User: The target is a CarboxypepD_reg-like domain-containing protein from Flavobacterium, and the binder is a nanobody, numbered sequentially.
Target sequence: MKKILIVLFLSLSLFSFSQKLKFKKGIVTVDGVEFVKYNEEGFFTSYSTLNDVEFITVLSTSYEERNQAYYSTPNPSKFGIKPTITKSVYTVKFPKLDKELTTNMFRKDLITAVYKNKILNEDGSINEENVDTFISKYNNENLKLKIN
Starting nanobody: QVQLVESGGGSVQAGGSLRLSCAASGSILMLYDVGWFRQAPGKEREGVAALITNYGITYYADSVKGRFTVSLDNAKNTVYLQMNSLKPEDTALYYCAAWDSGDDDEIEEEDVDYWGQGTQVTVSA
Nothing here is measured in a lab: the structures are computed, and each effect is called from a structure prediction model's score for the interface. Trial 1 combines L31I in CDR1 with D111N in CDR3. What happens?

Advisor: In the parent, Leu31 packs against the target's Phe43, Ser60 and Phe106, while Asp111 forms a salt bridge with its Lys20. The pair is predicted to impair binding strongly, and the parent stays. The model finds no reliable placement for the variant. Neutral Asn111 cannot keep the salt bridge, which may contribute.

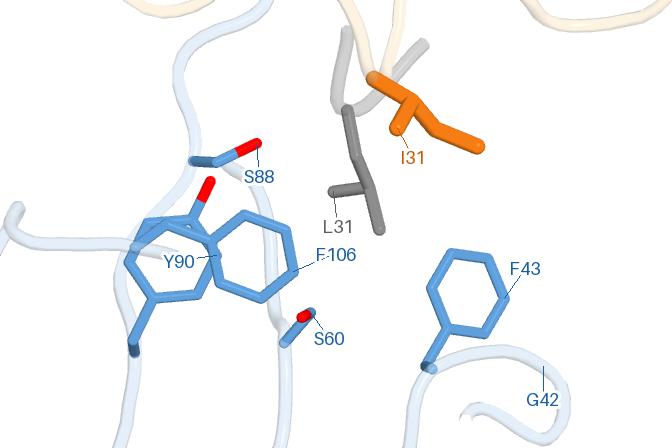
L31I in close-up, old side chain gray and new one orange, with the target's Gly42, Phe43, Ser60, Ser88, Tyr90 and Phe106 in blue. Each close-up shows one of several predicted models, with close polar atoms joined by dashes; a bond that most other predictions lack is treated as absent in the text.

User: Trial 2 makes four mutations: G26D and L31T in CDR1, Y55K in CDR2 and D111G in CDR3.

Advisor: Gly26 pairs backbone to backbone with the target's Gly42, and Tyr55 lies against its Lys87. Leu31 and Asp111 have the contacts just described. The set is far inferior to the parent by the score, so none is kept. No trustworthy pose emerges. Lys55 would bring a positive charge towards Lys87, one possible cost among four.

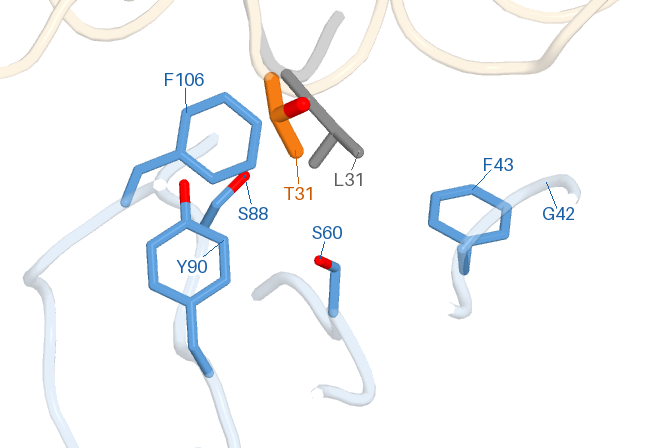
L31T laid onto the parent's pose, with the target's Gly42, Phe43, Ser60, Ser88, Tyr90 and Phe106.

User: In trial 3, G26E and Y32P alter CDR1, and A50Y and N54D alter CDR2.

Advisor: Gly26 holds its backbone bond to Gly42. Tyr32 hydrogen-bonds to the target's Glu40 and packs on Phe106 and Arg107. Ala50 has no steady contact, and Asn54 only grazes Ile85, Thr86 and Lys87. Together the mutations are predicted to be very harmful; the parent remains. Again the model cannot settle the complex. Pro32 lacks tyrosine's aromatic ring, a plausible part of the loss.

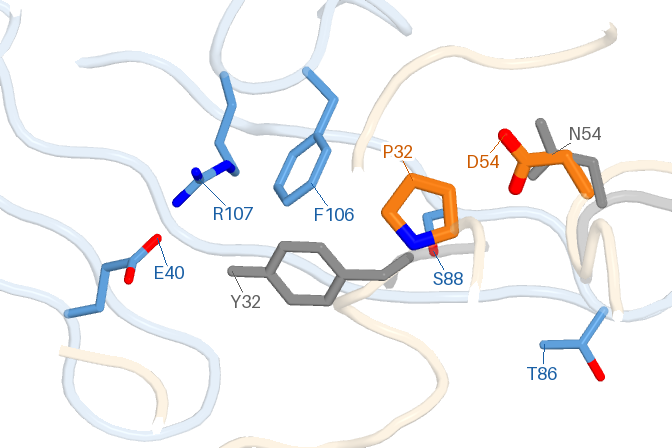
Y32P and N54D laid onto the parent's pose, with the target's Glu40, Thr86, Ser88, Phe106 and Arg107.

User: Trial 4 stays within CDR3: D105Y and I107K.

Advisor: Neither Asp105 nor Ile107 steadily touches the target. Even so, binding is predicted to be much impaired, and the parent is unchanged. The variant's placement is unreliable, and the parent's contacts don't explain why.

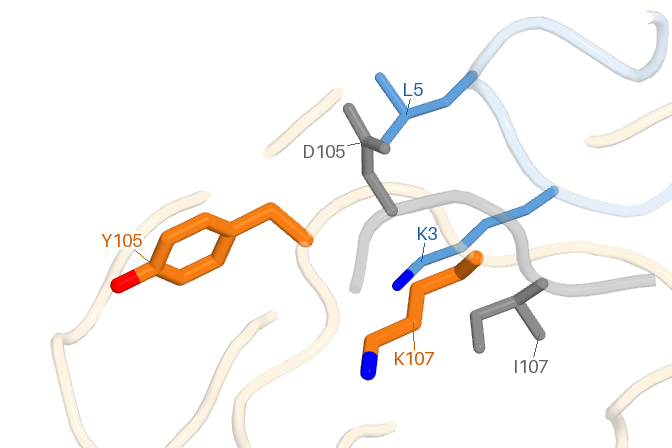
D105Y and I107K laid onto the parent's pose, with the target's Lys3 and Leu5.

User: Trial 5 puts arginine at two places, S27R in CDR1 and N54R in CDR2.

Advisor: Ser27 merely brushes the target's Gly42, and Asn54 makes only slight contacts with Ile85, Thr86 and Lys87. This variant is far superior by the score and becomes the new parent, with both arginines carried forward. The pose shifts. Arg27 packs on Glu40 and forms a salt bridge with it; its side chain also hydrogen-bonds to Thr45 and to the backbone of Gly42 and Phe44, despite lying near the like-charged Arg107. Arg54 forms a salt bridge with the target's Asp109. Opposite charges probably help at both sites, but the two effects are not separated.

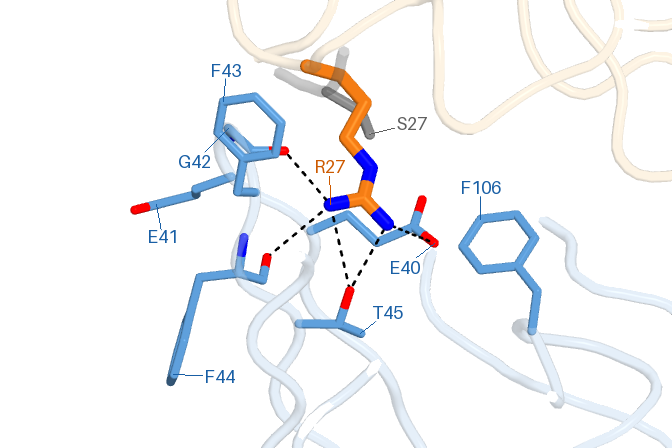
S27R with the target's Glu40, Glu41, Gly42, Phe43, Phe44, Thr45 and Phe106.

User: Trial 6 tests G26Y in CDR1 and Y114S in CDR3.

Advisor: In the new parent, Gly26 still pairs with Gly42 through the backbone, and Tyr114 hydrogen-bonds to the target's Glu40. The double mutation is predicted to be strongly harmful, so both are dropped. The model gives no dependable pose. Serine is much smaller than tyrosine and may not reach Glu40.

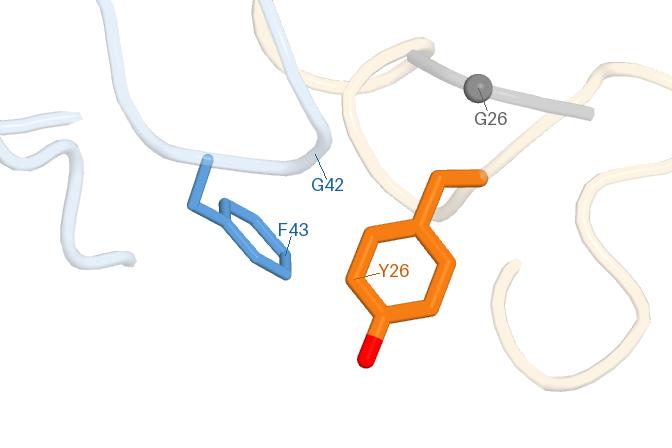
G26Y laid onto the parent's pose, with the target's Gly42 and Phe43.

User: For trial 7, D33T is in CDR1 and D113A in CDR3.

Advisor: Asp33 has no steady target contact, whereas Asp113 forms a salt bridge with the target's Arg107. By the score the variant is far inferior, leaving the parent in place. Its pose is too uncertain to read. Uncharged Ala113 cannot pair with Arg107, which likely matters.

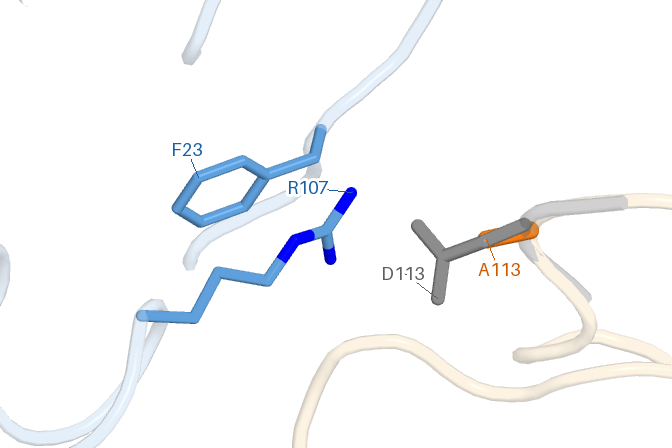
D113A laid onto the parent's pose, with the target's Phe23 and Arg107.

User: Trial 8 pairs I52F in CDR2 with E109R in CDR3.

Advisor: Ile52 just reaches the target's Ile6, and Glu109 pairs backbone to backbone with Lys2. Binding is predicted to be greatly impaired, and the parent stands. The pose moves, and neither Phe52 nor Arg109 makes a steady contact. Elsewhere, Gly26 loses its bond to Gly42, and Arg27 its bond to the backbone of Phe44. Placing arginine near Lys2 may add repulsion.

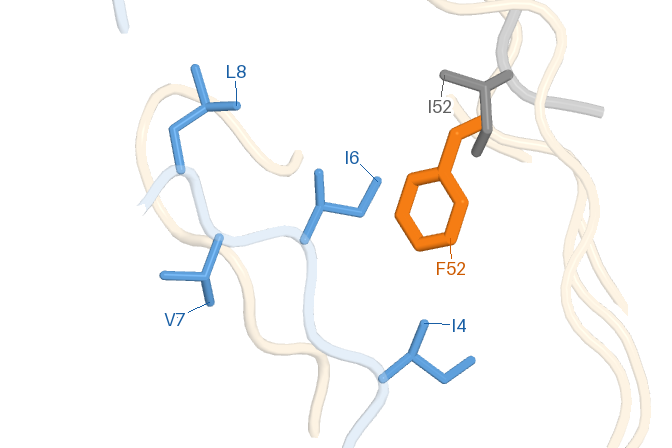
I52F with the target's Ile4, Ile6, Val7 and Leu8.

User: In trial 9, G56V changes CDR2 and D111L changes CDR3.

Advisor: Gly56 has no steady contact; Asp111 now forms its salt bridge with the target's Lys22. The combination is predicted to be severely harmful and is not kept. No convincing pose results. Leucine carries no charge to offer Lys22, a likely contributor.

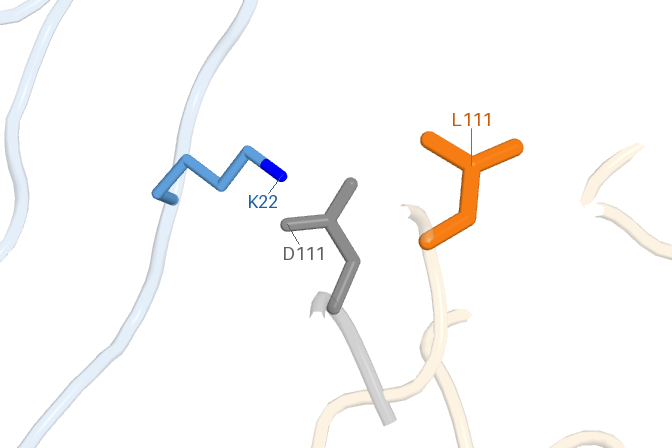
D111L with the target's Lys22.

User: Trial 10 swaps two tyrosines: Y32M in CDR1 and Y114W in CDR3.

Advisor: Both tyrosines hydrogen-bond to the target's Glu40, and Tyr32 also packs on Arg107. The variant scores as far inferior to the parent, which is retained. Its placement cannot be trusted. Met32 gives up an aromatic ring, which may hurt, but Trp114 is not tested alone.

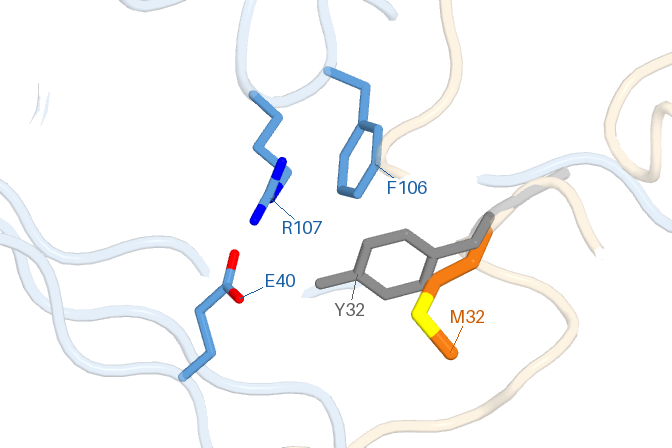
Y32M laid onto the parent's pose, with the target's Glu40, Phe106 and Arg107.

User: Trial 11 introduces two prolines, I28P in CDR1 and T58P in CDR2.

Advisor: Ile28 packs on the target's Gly42 and Phe43; Thr58 has no steady contact. The pair is predicted to improve binding, and both prolines enter the new parent. Pro28 keeps the old packing, and Pro58 gains Gly80 and Ile81. Nearby, the backbone of Gly56 bonds to Asn67, Ile57 packs on Ala69, and Tyr60's side chain bonds to the backbone of Phe79. In exchange, Tyr32 loses its bond to Glu40, Arg27 its bond to Phe44, and Leu31 its contact with Ser60. Nonpolar Pro58 probably suits Ile81, though credit is shared.

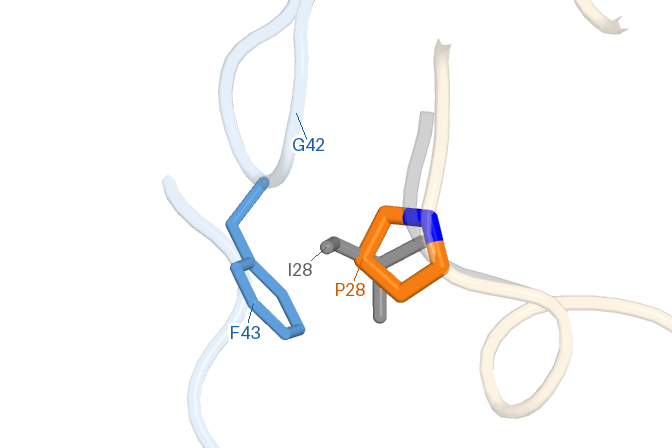
I28P with the target's Gly42 and Phe43.

User: Trial 12 makes R27S and L31N in CDR1, plus G102Q and E106A in CDR3.

Advisor: Arg27 holds Glu40, Thr45 and the backbone of Gly42, and Leu31 packs on Phe43 and Phe106. Gly102 and Glu106 make only marginal contacts. The set is inferior by the score, and the parent stays. Ser27 just brushes Gly42. Asn31 hydrogen-bonds to Ser60, Ser88 and Tyr90, and Gln102 reaches Lys108 and Thr112, while Ala106 adds little. Those gains do not compensate, perhaps because uncharged Ser27 cannot pair with Glu40.

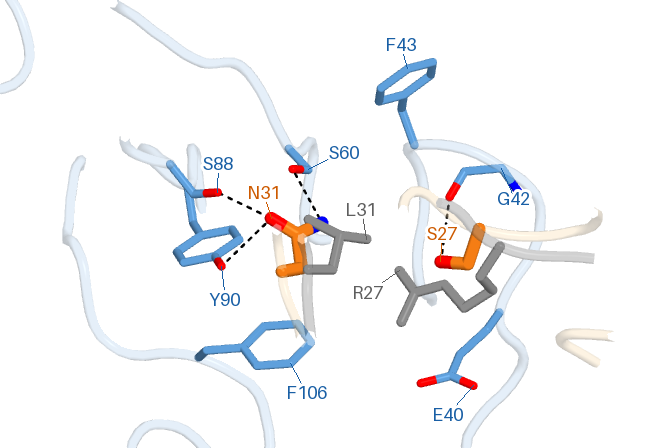
L31N and R27S with the target's Glu40, Gly42, Phe43, Ser60, Ser88, Tyr90 and Phe106.

User: Trial 13 is R27K with P28A, both in CDR1.

Advisor: Arg27 has the contacts just listed, and Pro28 packs on Gly42 and Phe43. Binding is predicted to be heavily impaired; neither mutation is kept. Lys27 still packs on Glu40 and bonds to its backbone, but the salt bridge and the bonds to Gly42 and Thr45 vanish. Ala28 keeps only Phe43, and Tyr32 leaves Phe106. Alanine's smaller side chain may cover less, and positive charge alone does not seem to replace arginine.

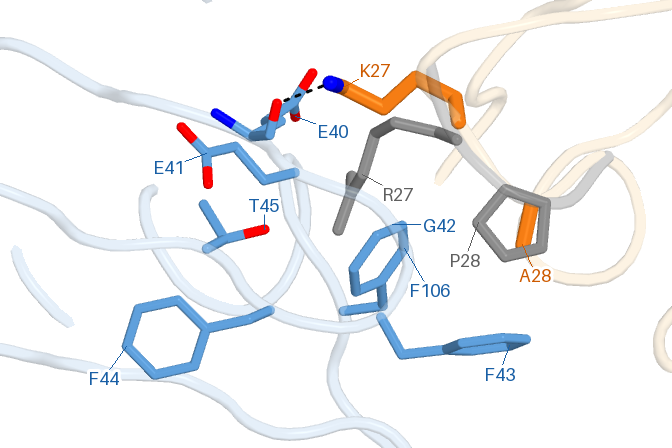
R27K and P28A with the target's Glu40, Glu41, Gly42, Phe43, Phe44, Thr45 and Phe106.

User: Trial 14 combines L31F in CDR1 with D111N in CDR3.

Advisor: Leu31 packs on Phe43 and Phe106, and Asp111 forms salt bridges with Lys20 and Lys22. This is predicted to be very harmful, so the parent holds. Phe31 touches more of the target, adding Ser60, Ser88 and Tyr90, but Asn111 makes no steady contact. Met30, Ile57 and Asp100 also lose packing. The missing charge at 111 is a likely factor.

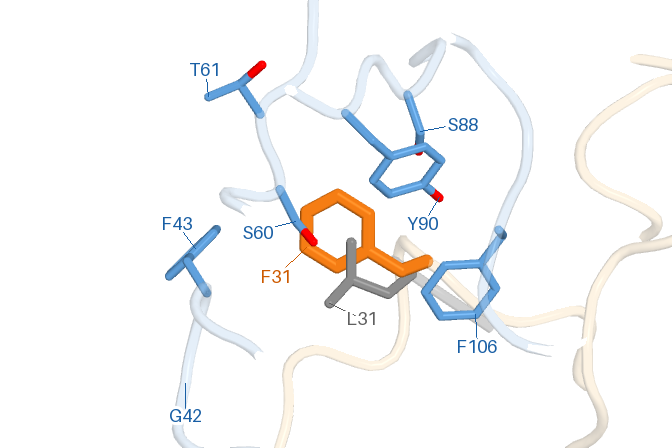
L31F with the target's Gly42, Phe43, Ser60, Thr61, Ser88, Tyr90 and Phe106.

User: Trial 15 has L31M in CDR1 and S101P, I107P and Y114W in CDR3.

Advisor: Leu31 packs on Phe43 and Phe106, and Ile107 on Leu5; Ser101 and Tyr114 make only light contacts. The variant is superior by the score, and all four mutations join the new parent. In a shifted pose, Met31 keeps both phenylalanines, Pro101 packs on Phe106 and Trp114 on Arg107. Pro107 has no steady contact. Asp113 gains a salt bridge with Lys108, though Gly26 loses Gly42. Tryptophan's large aromatic surface may favor Arg107, but no single mutation earns the credit.

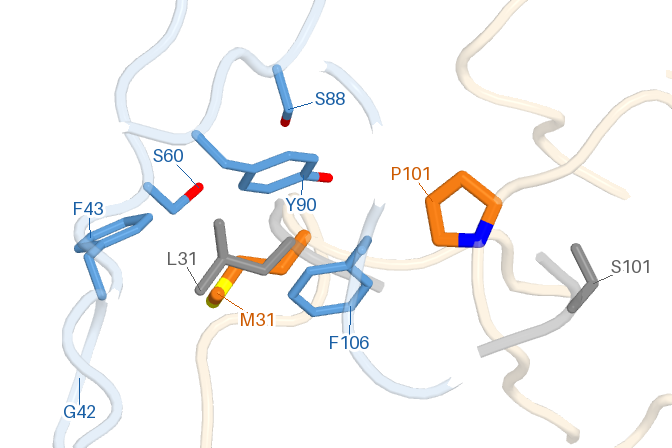
L31M and S101P with the target's Gly42, Phe43, Ser60, Ser88, Tyr90 and Phe106.

User: Trial 16 tries R27A and Y32K in CDR1.

Advisor: Arg27 grips Glu40, Thr45 and the backbone of Gly42 and Phe44, while Tyr32 packs on Phe106. The pair is predicted to impair binding badly, and the parent remains. The model offers no firm pose. Ala27 has no charge for Glu40, a probable cost.

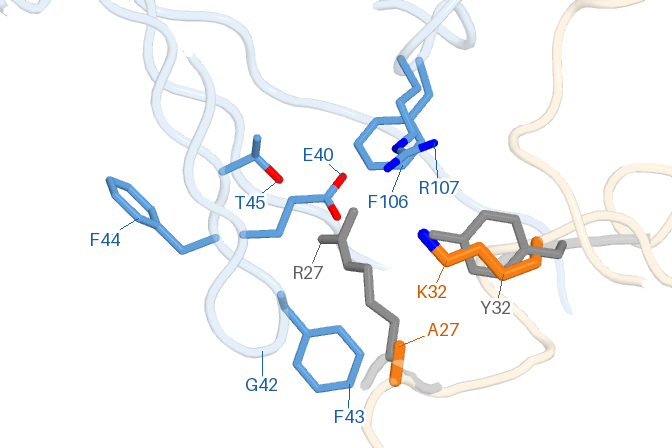
R27A and Y32K with the target's Glu40, Gly42, Phe43, Phe44, Thr45, Phe106 and Arg107.

User: Trial 17 sets P58L in CDR2 beside D111I in CDR3.

Advisor: Pro58 packs on Gly80 and Ile81; Asp111 now has only a faint contact with Lys108. The double mutation is predicted to be harmful, and the parent is kept. Leu58 retains its packing, and Arg54 regains its salt bridge with Asp109. However, Ile111 finds no steady contact, Gly56 loses Asn67, and Ile57 loses Ala69 and Ile81. Those losses fit the result, but don't show which mutation is responsible.

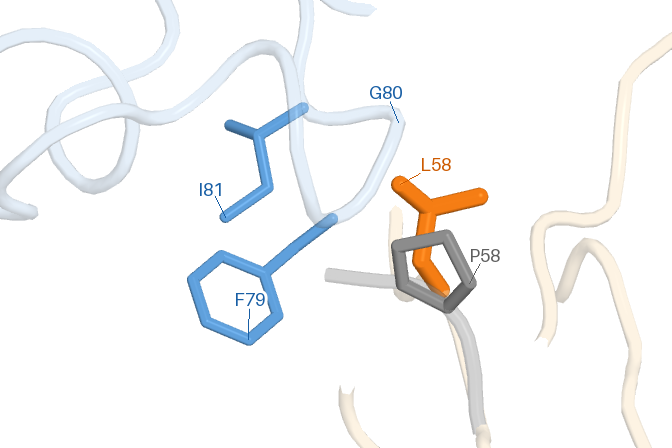
P58L with the target's Phe79, Gly80 and Ile81.

User: Trial 18 places two aromatics in CDR1, P28Y and M31W.

Advisor: Pro28 packs on Gly42 and Phe43, and Met31 on Phe43 and Phe106. By the score the variant is far inferior, and the parent stays. No reliable pose appears. Both new side chains are bulkier and may not fit.

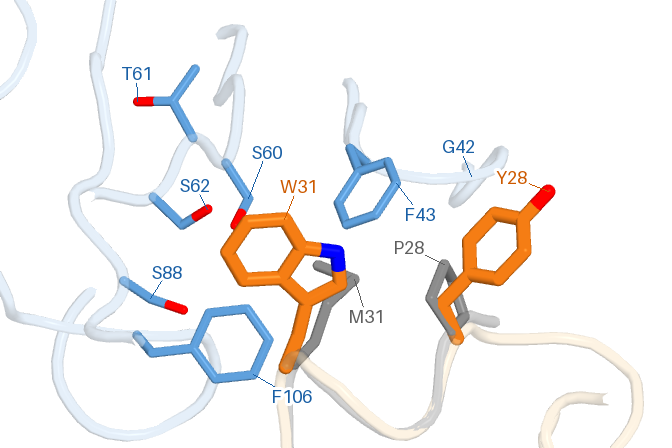
M31W and P28Y laid onto the parent's pose, with the target's Gly42, Phe43, Ser60, Thr61, Ser62, Ser88 and Phe106.

User: Which design is best overall?

Advisor: The parent from trial 15, predicted to be far superior to the start. It carries S27R, I28P, L31M, N54R, T58P, S101P, I107P and Y114W.
Best design: QVQLVESGGGSVQAGGSLRLSCAASGRPLMMYDVGWFRQAPGKEREGVAALITRYGIPYYADSVKGRFTVSLDNAKNTVYLQMNSLKPEDTALYYCAAWDPGDDDEPEEEDVDWWGQGTQVTVSA

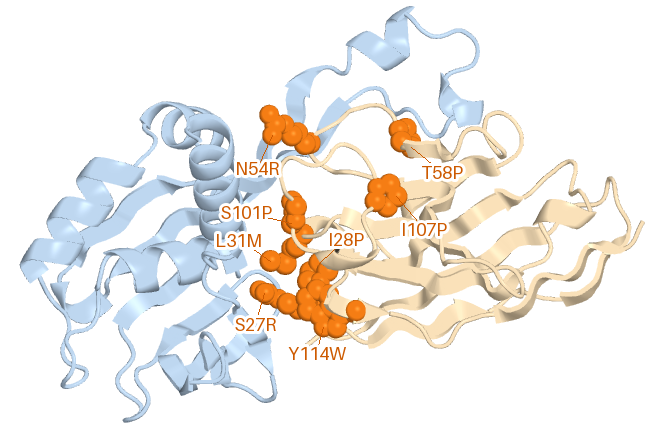
The whole complex, target pale blue and nanobody pale orange, with the side chains that differ from the start as orange spheres.

User: What does this target want from a binder?

Advisor: The predictions favor arginine at 27, facing Glu40; serine, lysine and alanine there all appear in losing sets. They favor a compact nonpolar residue at 28 and leucine or methionine at 31, against Phe43 and Phe106. Tyrosine suits 32, where proline, methionine and lysine fare poorly. Proline at 58 sits well by Gly80 and Ile81.

In CDR3, acidic Asp100 and Asp113 match the basic Arg107 and Lys108, though Asp100 is never varied. Tryptophan at 114 covers Arg107 in the best design, yet also appears in a losing pair.

What to avoid is less certain, because every trial combines mutations. Replacing Gly26 or Asp111 always coincides with a loss, even though neither has a strong contact in the best design. Caution there is sensible, as it is with bulky aromatics at 28 and 31.